# Mutating a minibinder against a Spirochaetota polymer-forming cytoskeletal protein

The target, possibly one domain of the full protein: MKEEKMSITNLEQDVLFKGKLKFKDTILSVKGKIEGVVESQNGKVIVENEGSIEGMMKSEVFENHGLFKGDAEIYKDCTLFSGSKIDGKIKVKSIMVEKGAVLNGTCQMEK

The 64-residue starting binder: LRVFEFKDSDGSTIKAYLFDDDGNDATRLRLESADDDDDDDDVTFNVNIRWDDDGRLLAELTPL

In silico complex, binder last:
Amino acid sequence: MKEEKMSITNLEQDVLFKGKLKFKDTILSVKGKIEGVVESQNGKVIVENEGSIEGMMKSEVFENHGLFKGDAEIYKDCTLFSGSKIDGKIKVKSIMVEKGAVLNGTCQMEK
Amino acid sequence: LRVFEFKDSDGSTIKAYLFDDDGNDATRLRLESADDDDDDDDVTFNVNIRWDDDGRLLAELTPL
């Protein structure tokens, strides 16, 4: 099942990563800051509270509790939790926005 | 659950599902493209979604 937990890669709060980070089908948890590209085929990206990604992101699942700025493509499930923000362009099939989240920019909805 | 439809300039439709707790203010908003015909074009729009201090949903969807 796609919801089965795999290994987790953690970028801790004091990390600033600049570059391109690629993975296949595991979980990336971001408590710090990523500037650049995050790309996965069937993986899950979690931006934690206080975490951020700026740039470009592709993943199957995106759970945002923090800040995303830039361009994102999410192939399956995209959720913005309370206190989170997306600012930029997102391409999704559907997106769930919980009370207290902010979505601002351009949304491209796939069928 | 309340469902709203928003149509872009090409006539493509986006459905907005507004979830609430028995008539209370919205707790979640889900957006997805409506697939009422065989059109497979993506729907692109400008979006600003937020909640005000009173907990009311403020959603602006503008077709491109």

The site was the target's C-terminal stretch, K91 to K111, so residues numbered 91 or higher below are the target's and the rest are the binder's. Binder strand 3 paired through its backbone with I95, V97 and K99, while strand 4 and the preceding loop paired with L103, G105, C107 and M109. All structures and binding effects here were computed, and none was measured at the bench. Each variant was compared with the template, the best design up to that point.

## G55→P

G55, in strand 5, only grazed the target's K99. With proline there, predicted affinity was far lower, and no reliable complex emerged. Proline restricts the backbone and lacks an amide hydrogen, so it may have distorted the binder's own sheet.

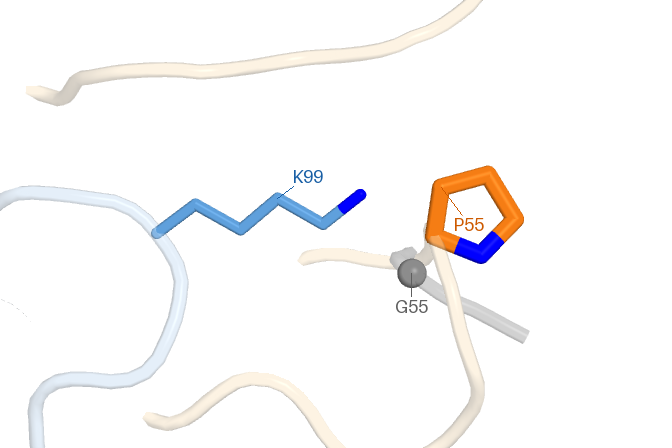
G55→P beside target K99, with the old side chain gray, the new one orange and target residues blue. These views use one predicted model apiece and draw its polar contacts as dashes; a bond that most other predictions lack is treated as absent in the text.

## V47→T/R50→Y

In strand 4, V47 packed against L103 and T106 and paired with G105, while R50 skimmed A101 and V102. The variant was predicted to bind more weakly. T47 kept the pairing and added a hydrogen bond to the G105 backbone but lost valine's packing, and Y50 stayed peripheral. The L31–M109 and N48–N104 contacts also disappeared. A hydroxyl probably suited the surface by L103 poorly, though Y50 may have contributed.

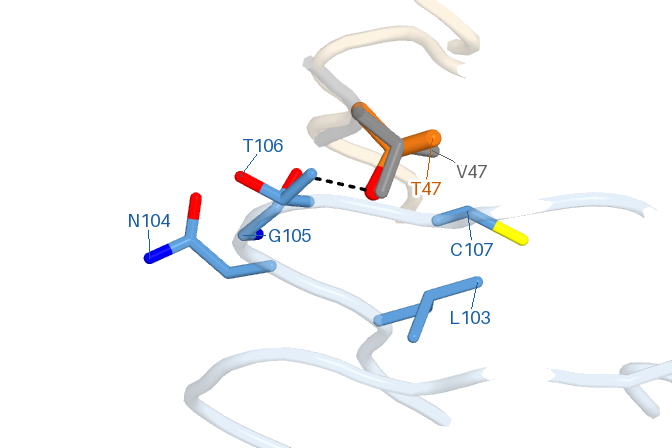
V47→T with target L103 through C107.

## R30→P/E32→F/D42→G/I49→V

R30 and E32 in strand 3 lay against M96 and S94. Loop residue D42 hydrogen-bonded to Q108 and packed along Q108 to E110, and I49 both paired with and packed on L103. Predicted affinity decreased sharply, leaving no dependable pose. Proline inside a pairing strand is a plausible culprit, but the mutations could not be separated.

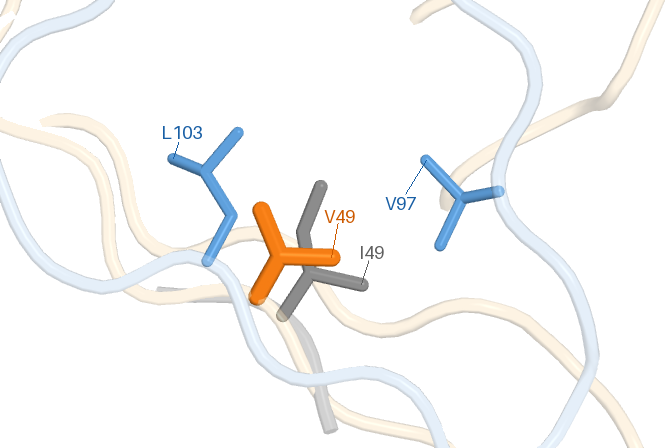
I49→V near target V97 and L103.

## V43→S/F45→I/N48→F/W51→S

V43 paired with M109, and F45 paired with C107 while covering C107 and M109. N48 hydrogen-bonded to N104, and W51 rested on V97, E98 and K99. This combination underperformed badly in silico. The backbone pairing survived, but I45 lost the packing, F48 merely leaned on N104, and S51 offered only a hydrogen bond to the G100 backbone. L57 gained contact with K99, while N46 lost its bond to T106. Removing the aromatic rings at 45 and 51 likely cost too much buried surface.

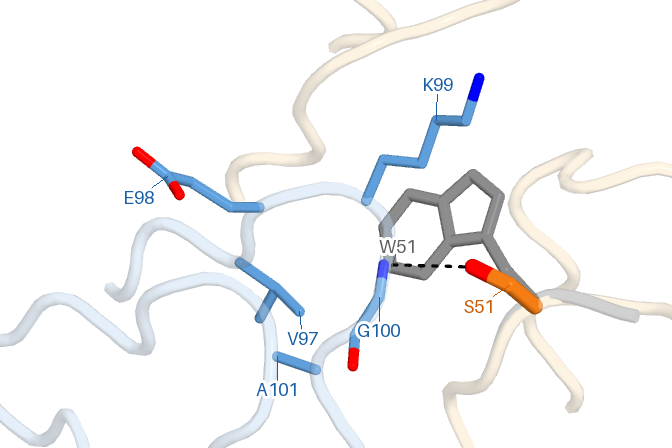
W51→S with target V97 through A101.

## L29→Y/L64→F

L29 paired with V97 from strand 3, and the terminal L64 brushed T106. The mutations were predicted to impair binding severely, and the model could not place the binder with confidence. Tyrosine may have been too bulky beside the paired backbone, although F64 was not tested alone.

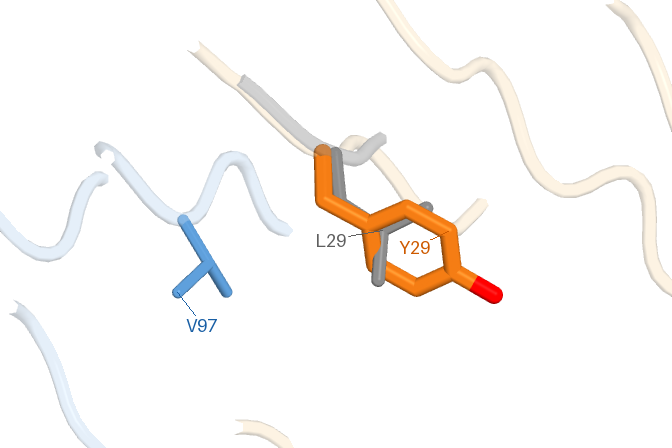
L29→Y next to target V97.

## G55→D

This time aspartate replaced the glycine at the edge of K99. Predicted affinity was essentially unchanged, and the starting design remained the template. D55 packed against K99 and formed a salt bridge with it, but exposed ion pairs often barely repay their desolvation. The position evidently tolerated a side chain, suggesting that the earlier trouble was particular to proline.

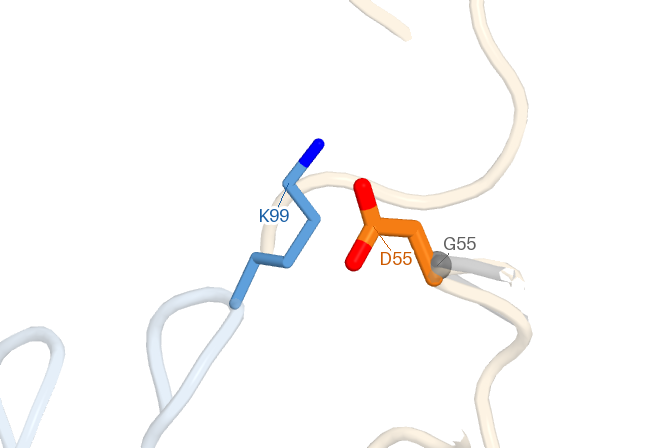
G55→D beside target K99.

## A26→P/R28→G

A26, in the loop before strand 3, lightly touched K99, and R28 lay across M96 and E98. The variant was predicted to bind more tightly and became the template. P26 remained marginal, and G28 kept only glancing contact with M96 through K99, so new contacts did not explain the gain. Proline may have stiffened the loop, or losing arginine may have eased crowding and removed a positive charge near K99.

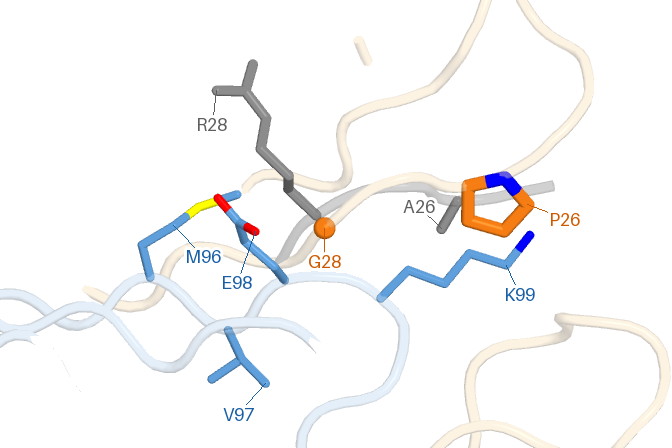
R28→G and A26→P with target M96 through K99.

## D38→Q/V43→A

In the acidic loop, D38 hardly reached K111, and V43 bonded to M109 through its backbone. Predicted affinity stayed about level, so neither mutation was kept. Q38 was equally remote and A43 preserved the pairing, which needs no particular side chain. F45 lost its packing on C107 and M109, and V47 its packing on G105, at no evident cost.

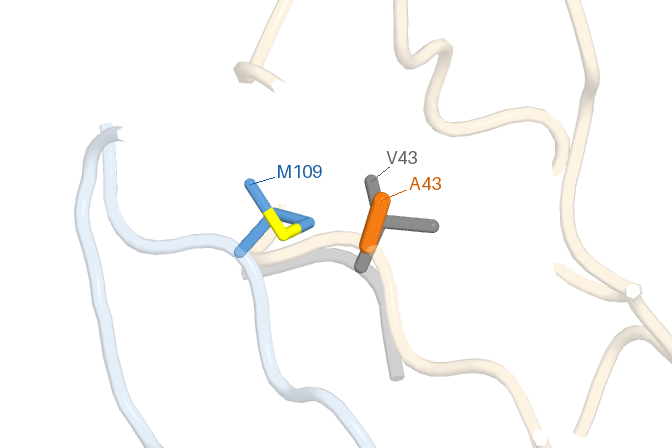
V43→A against target M109.

## F19→Y/D37→I

F19 reached from strand 2 onto M96, and loop residue D37 made a backbone hydrogen bond to K111. The variant performed much like the template in silico and was set aside. Y19 still covered M96, as expected with the ring preserved, while I37 largely let go of K111.

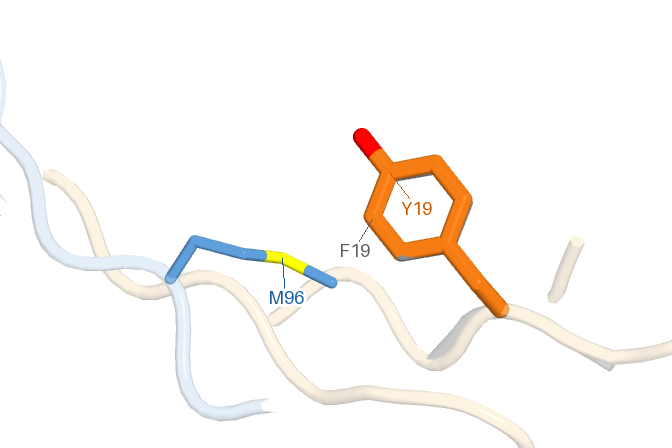
F19→Y against target M96.

## S33→P

S33, at the end of strand 3, hydrogen-bonded to the backbone of E110. Predicted affinity increased with this single mutation, which was carried forward. P33 gave up that bond and packed against M109 and K111, while V47 lost contact with G105. The nonpolar ring probably suited the methionine and the lysine's aliphatic stem, and may also have steadied the entry into the loop.

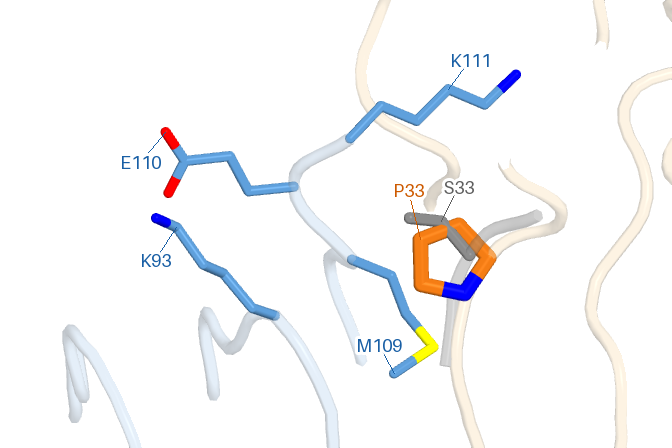
S33→P with target K93, M109, E110 and K111.

## I14→M/D42→E

I14 in strand 2 packed on M109, and D42 hydrogen-bonded to Q108 while lying along Q108 to E110. Predicted affinity was lower. M14 still reached M109 and E42 held Q108, but the longer acid lost its other packing and sat close to E110, where repulsion is a reasonable explanation. Strand 4 contacts also shifted: F45 came off C107 and M109, V47 traded T106 for C107, and N46 bonded to T106.

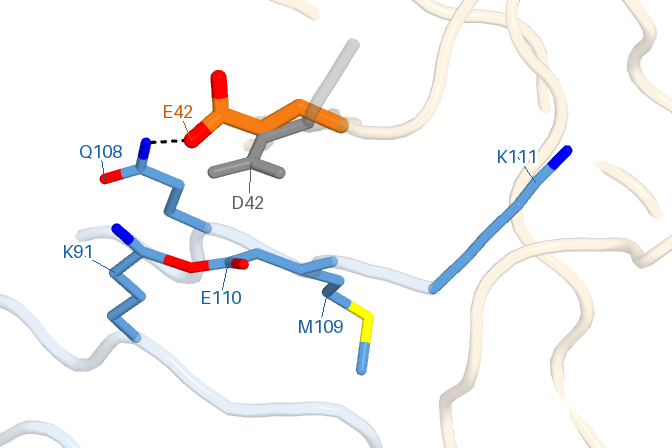
D42→E with target K91 and Q108 through K111.

## N46→P

In this template, N46 made only faint contact with G105 and T106. Proline was predicted to impair binding. P46 was just as detached, and V47 gained packing on C107, so the contacts gave no explanation. A proline between the paired residues F45 and V47 may have strained strand 4.

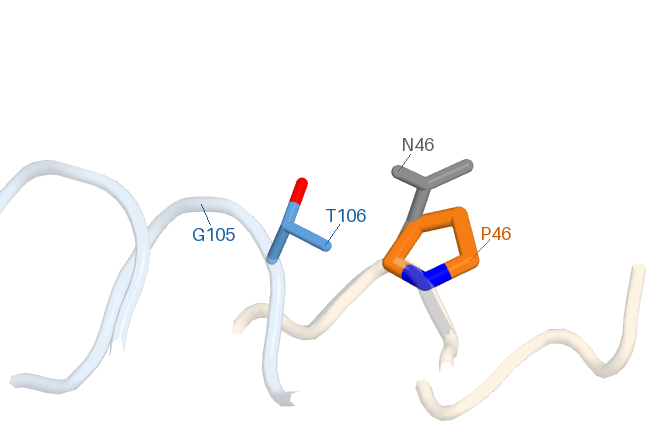
N46→P beside target G105 and T106.

## I14→V/V43→P/N46→T/V47→I

I14 packed on M109 and V43 paired with it. N46 skirted G105 and T106, and V47 paired with G105 while packing on L103 and T106. Together the mutations underperformed in silico. V14 kept its contact, P43 retained the pairing and added packing on M109 and K111, and D42 gained a bond to the K111 backbone. T46 stayed peripheral, and I47 lost T106. The cost may therefore have arisen in strand 4.

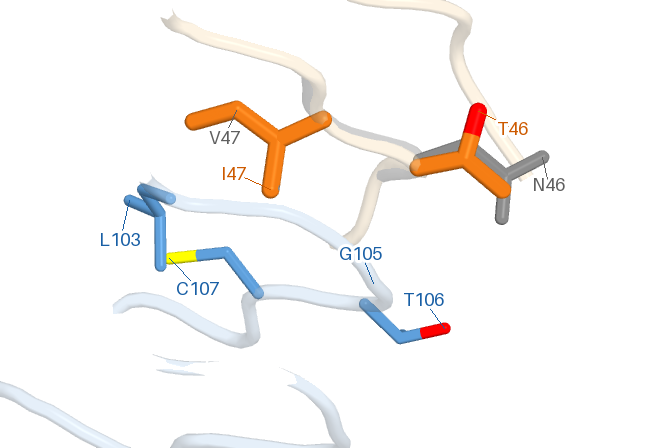
V47→I and N46→T with target L103, G105, T106 and C107.

## V43→P/N46→T

Here only V43, the backbone partner of M109, and the lightly engaged N46 were mutated. The variant was predicted to bind far more weakly. P43 packed on M109 but not K111, and T46 again contributed little. The D42–Q108 hydrogen bond went, as did T44–Q108 and V47–T106 packing, although V47 gained G105 and W51 gained V97 and A101. The contacts around T106 and Q108 seemed to have loosened, but either mutation could have been responsible.

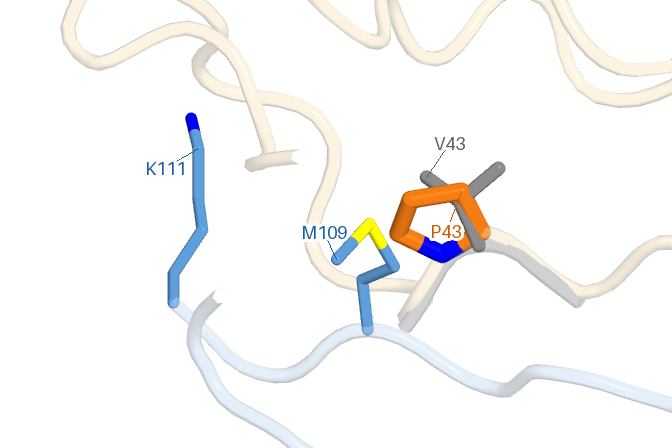
V43→P with target M109 and K111.

## I14→V/D39→S/D41→E/V43→P

I14 and V43 met M109 by side chain and backbone respectively. In the loop, D39 grazed K111 and D41 had no persistent partner. Predicted affinity was higher, and this variant became the template.

V14 kept M109, and P43 paired with M109 while packing on it and K111. S39 and E41 made backbone hydrogen bonds to K111, and D42 bonded to the K111 backbone while releasing E110. The loop appeared to close around the target's terminus. No single mutation could be credited, but P43 was clearly compatible with a gain, which cast suspicion on T46 in the two preceding variants.

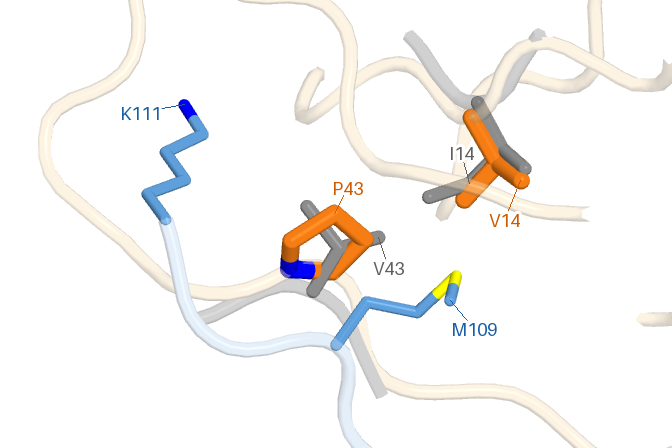
V43→P and I14→V with target M109 and K111.

## N46→S/W51→V

N46 lay at the fringe of G105 and T106. W51 now packed along E98, K99 and G100 and hydrogen-bonded to the backbone of E98 and A101. Predicted affinity decreased steeply, with no trustworthy pose. Valine could supply neither the indole's broad face nor its NH, a likely cause, though S46 may have shared the blame.

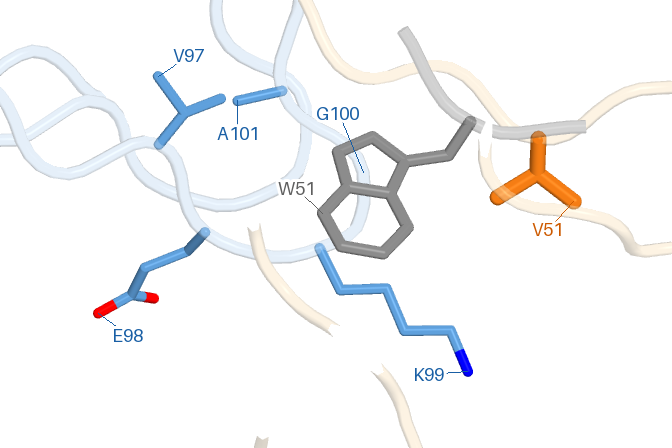
W51→V laid onto the template's pose, with target V97 through A101.

## F19→L/L31→F/P33→S/N48→Y

F19 covered M96, L31 paired with I95 and packed on I95 and M109, P33 sat against M109 and K111, and N48 hydrogen-bonded to N104. The variant was predicted to bind much more weakly. L19 kept M96 and F31 additionally reached L103, but S33 lost K111 and Y48 replaced the hydrogen bond with packing. E41 also released K111, and D42 returned to E110. Undoing the favorable P33 probably accounted for part of the drop, and F31 may have crowded the interface.

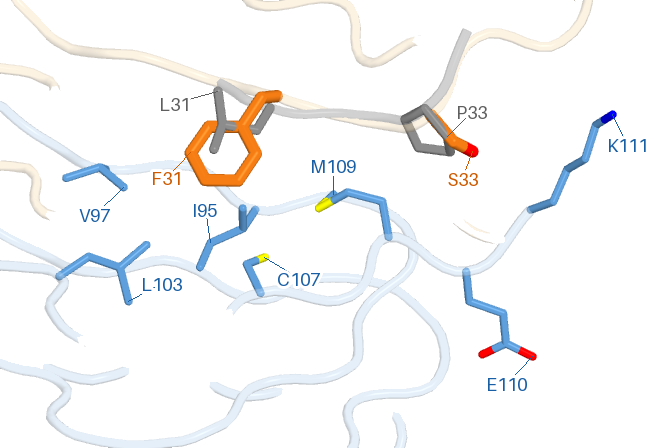
L31→F and P33→S with target I95, V97, L103, C107 and M109 through K111.

## R30→M/V47→I

R30 packed on M96, while V47 paired with G105 and packed on L103 and T106. Predicted affinity hardly moved, and the template stood. Both new residues reproduced those contacts, although W51 lost its bond to the E98 backbone. Position 30 apparently needed no charge to cover M96, and isoleucine preserved valine's branched, nonpolar character.

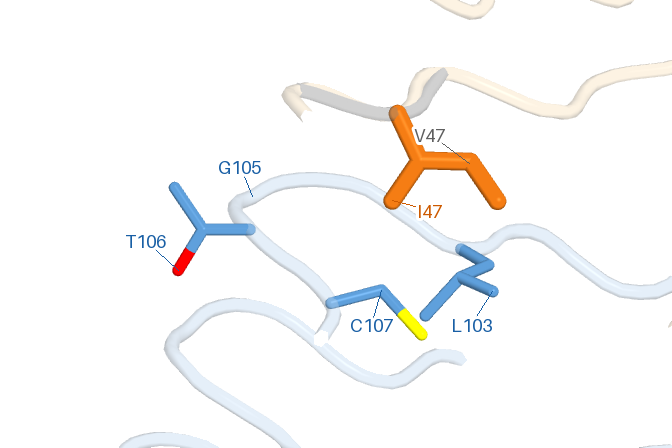
V47→I with target L103, G105, T106 and C107.

## The resulting design

The best design carried I14→V/A26→P/R28→G/S33→P/D39→S/D41→E/V43→P. It had a confidently modelled interface and far outperformed the starting binder in silico.

Its sequence: LRVFEFKDSDGSTVKAYLFDDDGNDPTGLRLEPADDDDSDEDPTFNVNIRWDDDGRLLAELTPL

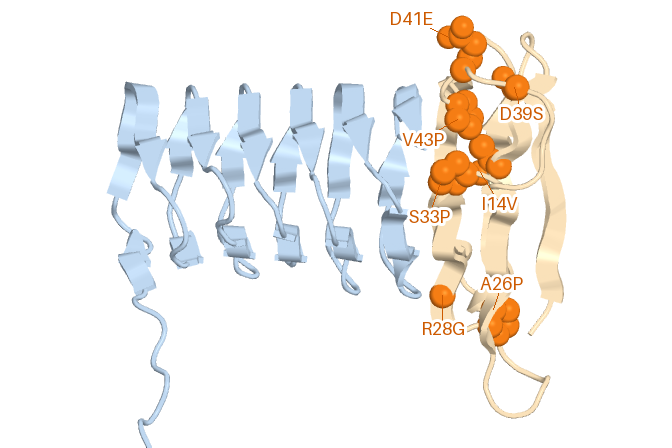
The final complex, with the target pale blue, the binder pale orange and side chains differing from the start as orange spheres.

## What the target wants

The predictions favored a binder that pairs with both target segments, through positions 27, 29 and 31 on one side and 43, 45, 47 and 49 on the other. They favored nonpolar side chains around M109, supplied by V14, L31, P33, P43 and F45, with valine or isoleucine at 47 against L103 and an aromatic ring at 19 over M96. The loop from 37 to 43 did best gripping K111, with the short D42 bonded to Q108. Every variant replacing W51, N48 or N46 had lower predicted affinity, although only N46→P was tested alone.

Proline was favored at the end of strand 3 and was part of the gains at loop positions 26 and 43, the former together with glycine at 28. It was disfavored at 46 and 55, and possibly at 30. The predictions also argued, less directly, against threonine at 46 or 47, bulky aromatics at 29 or 31, and a longer acid near E110. An added salt bridge to K99 brought no predicted benefit.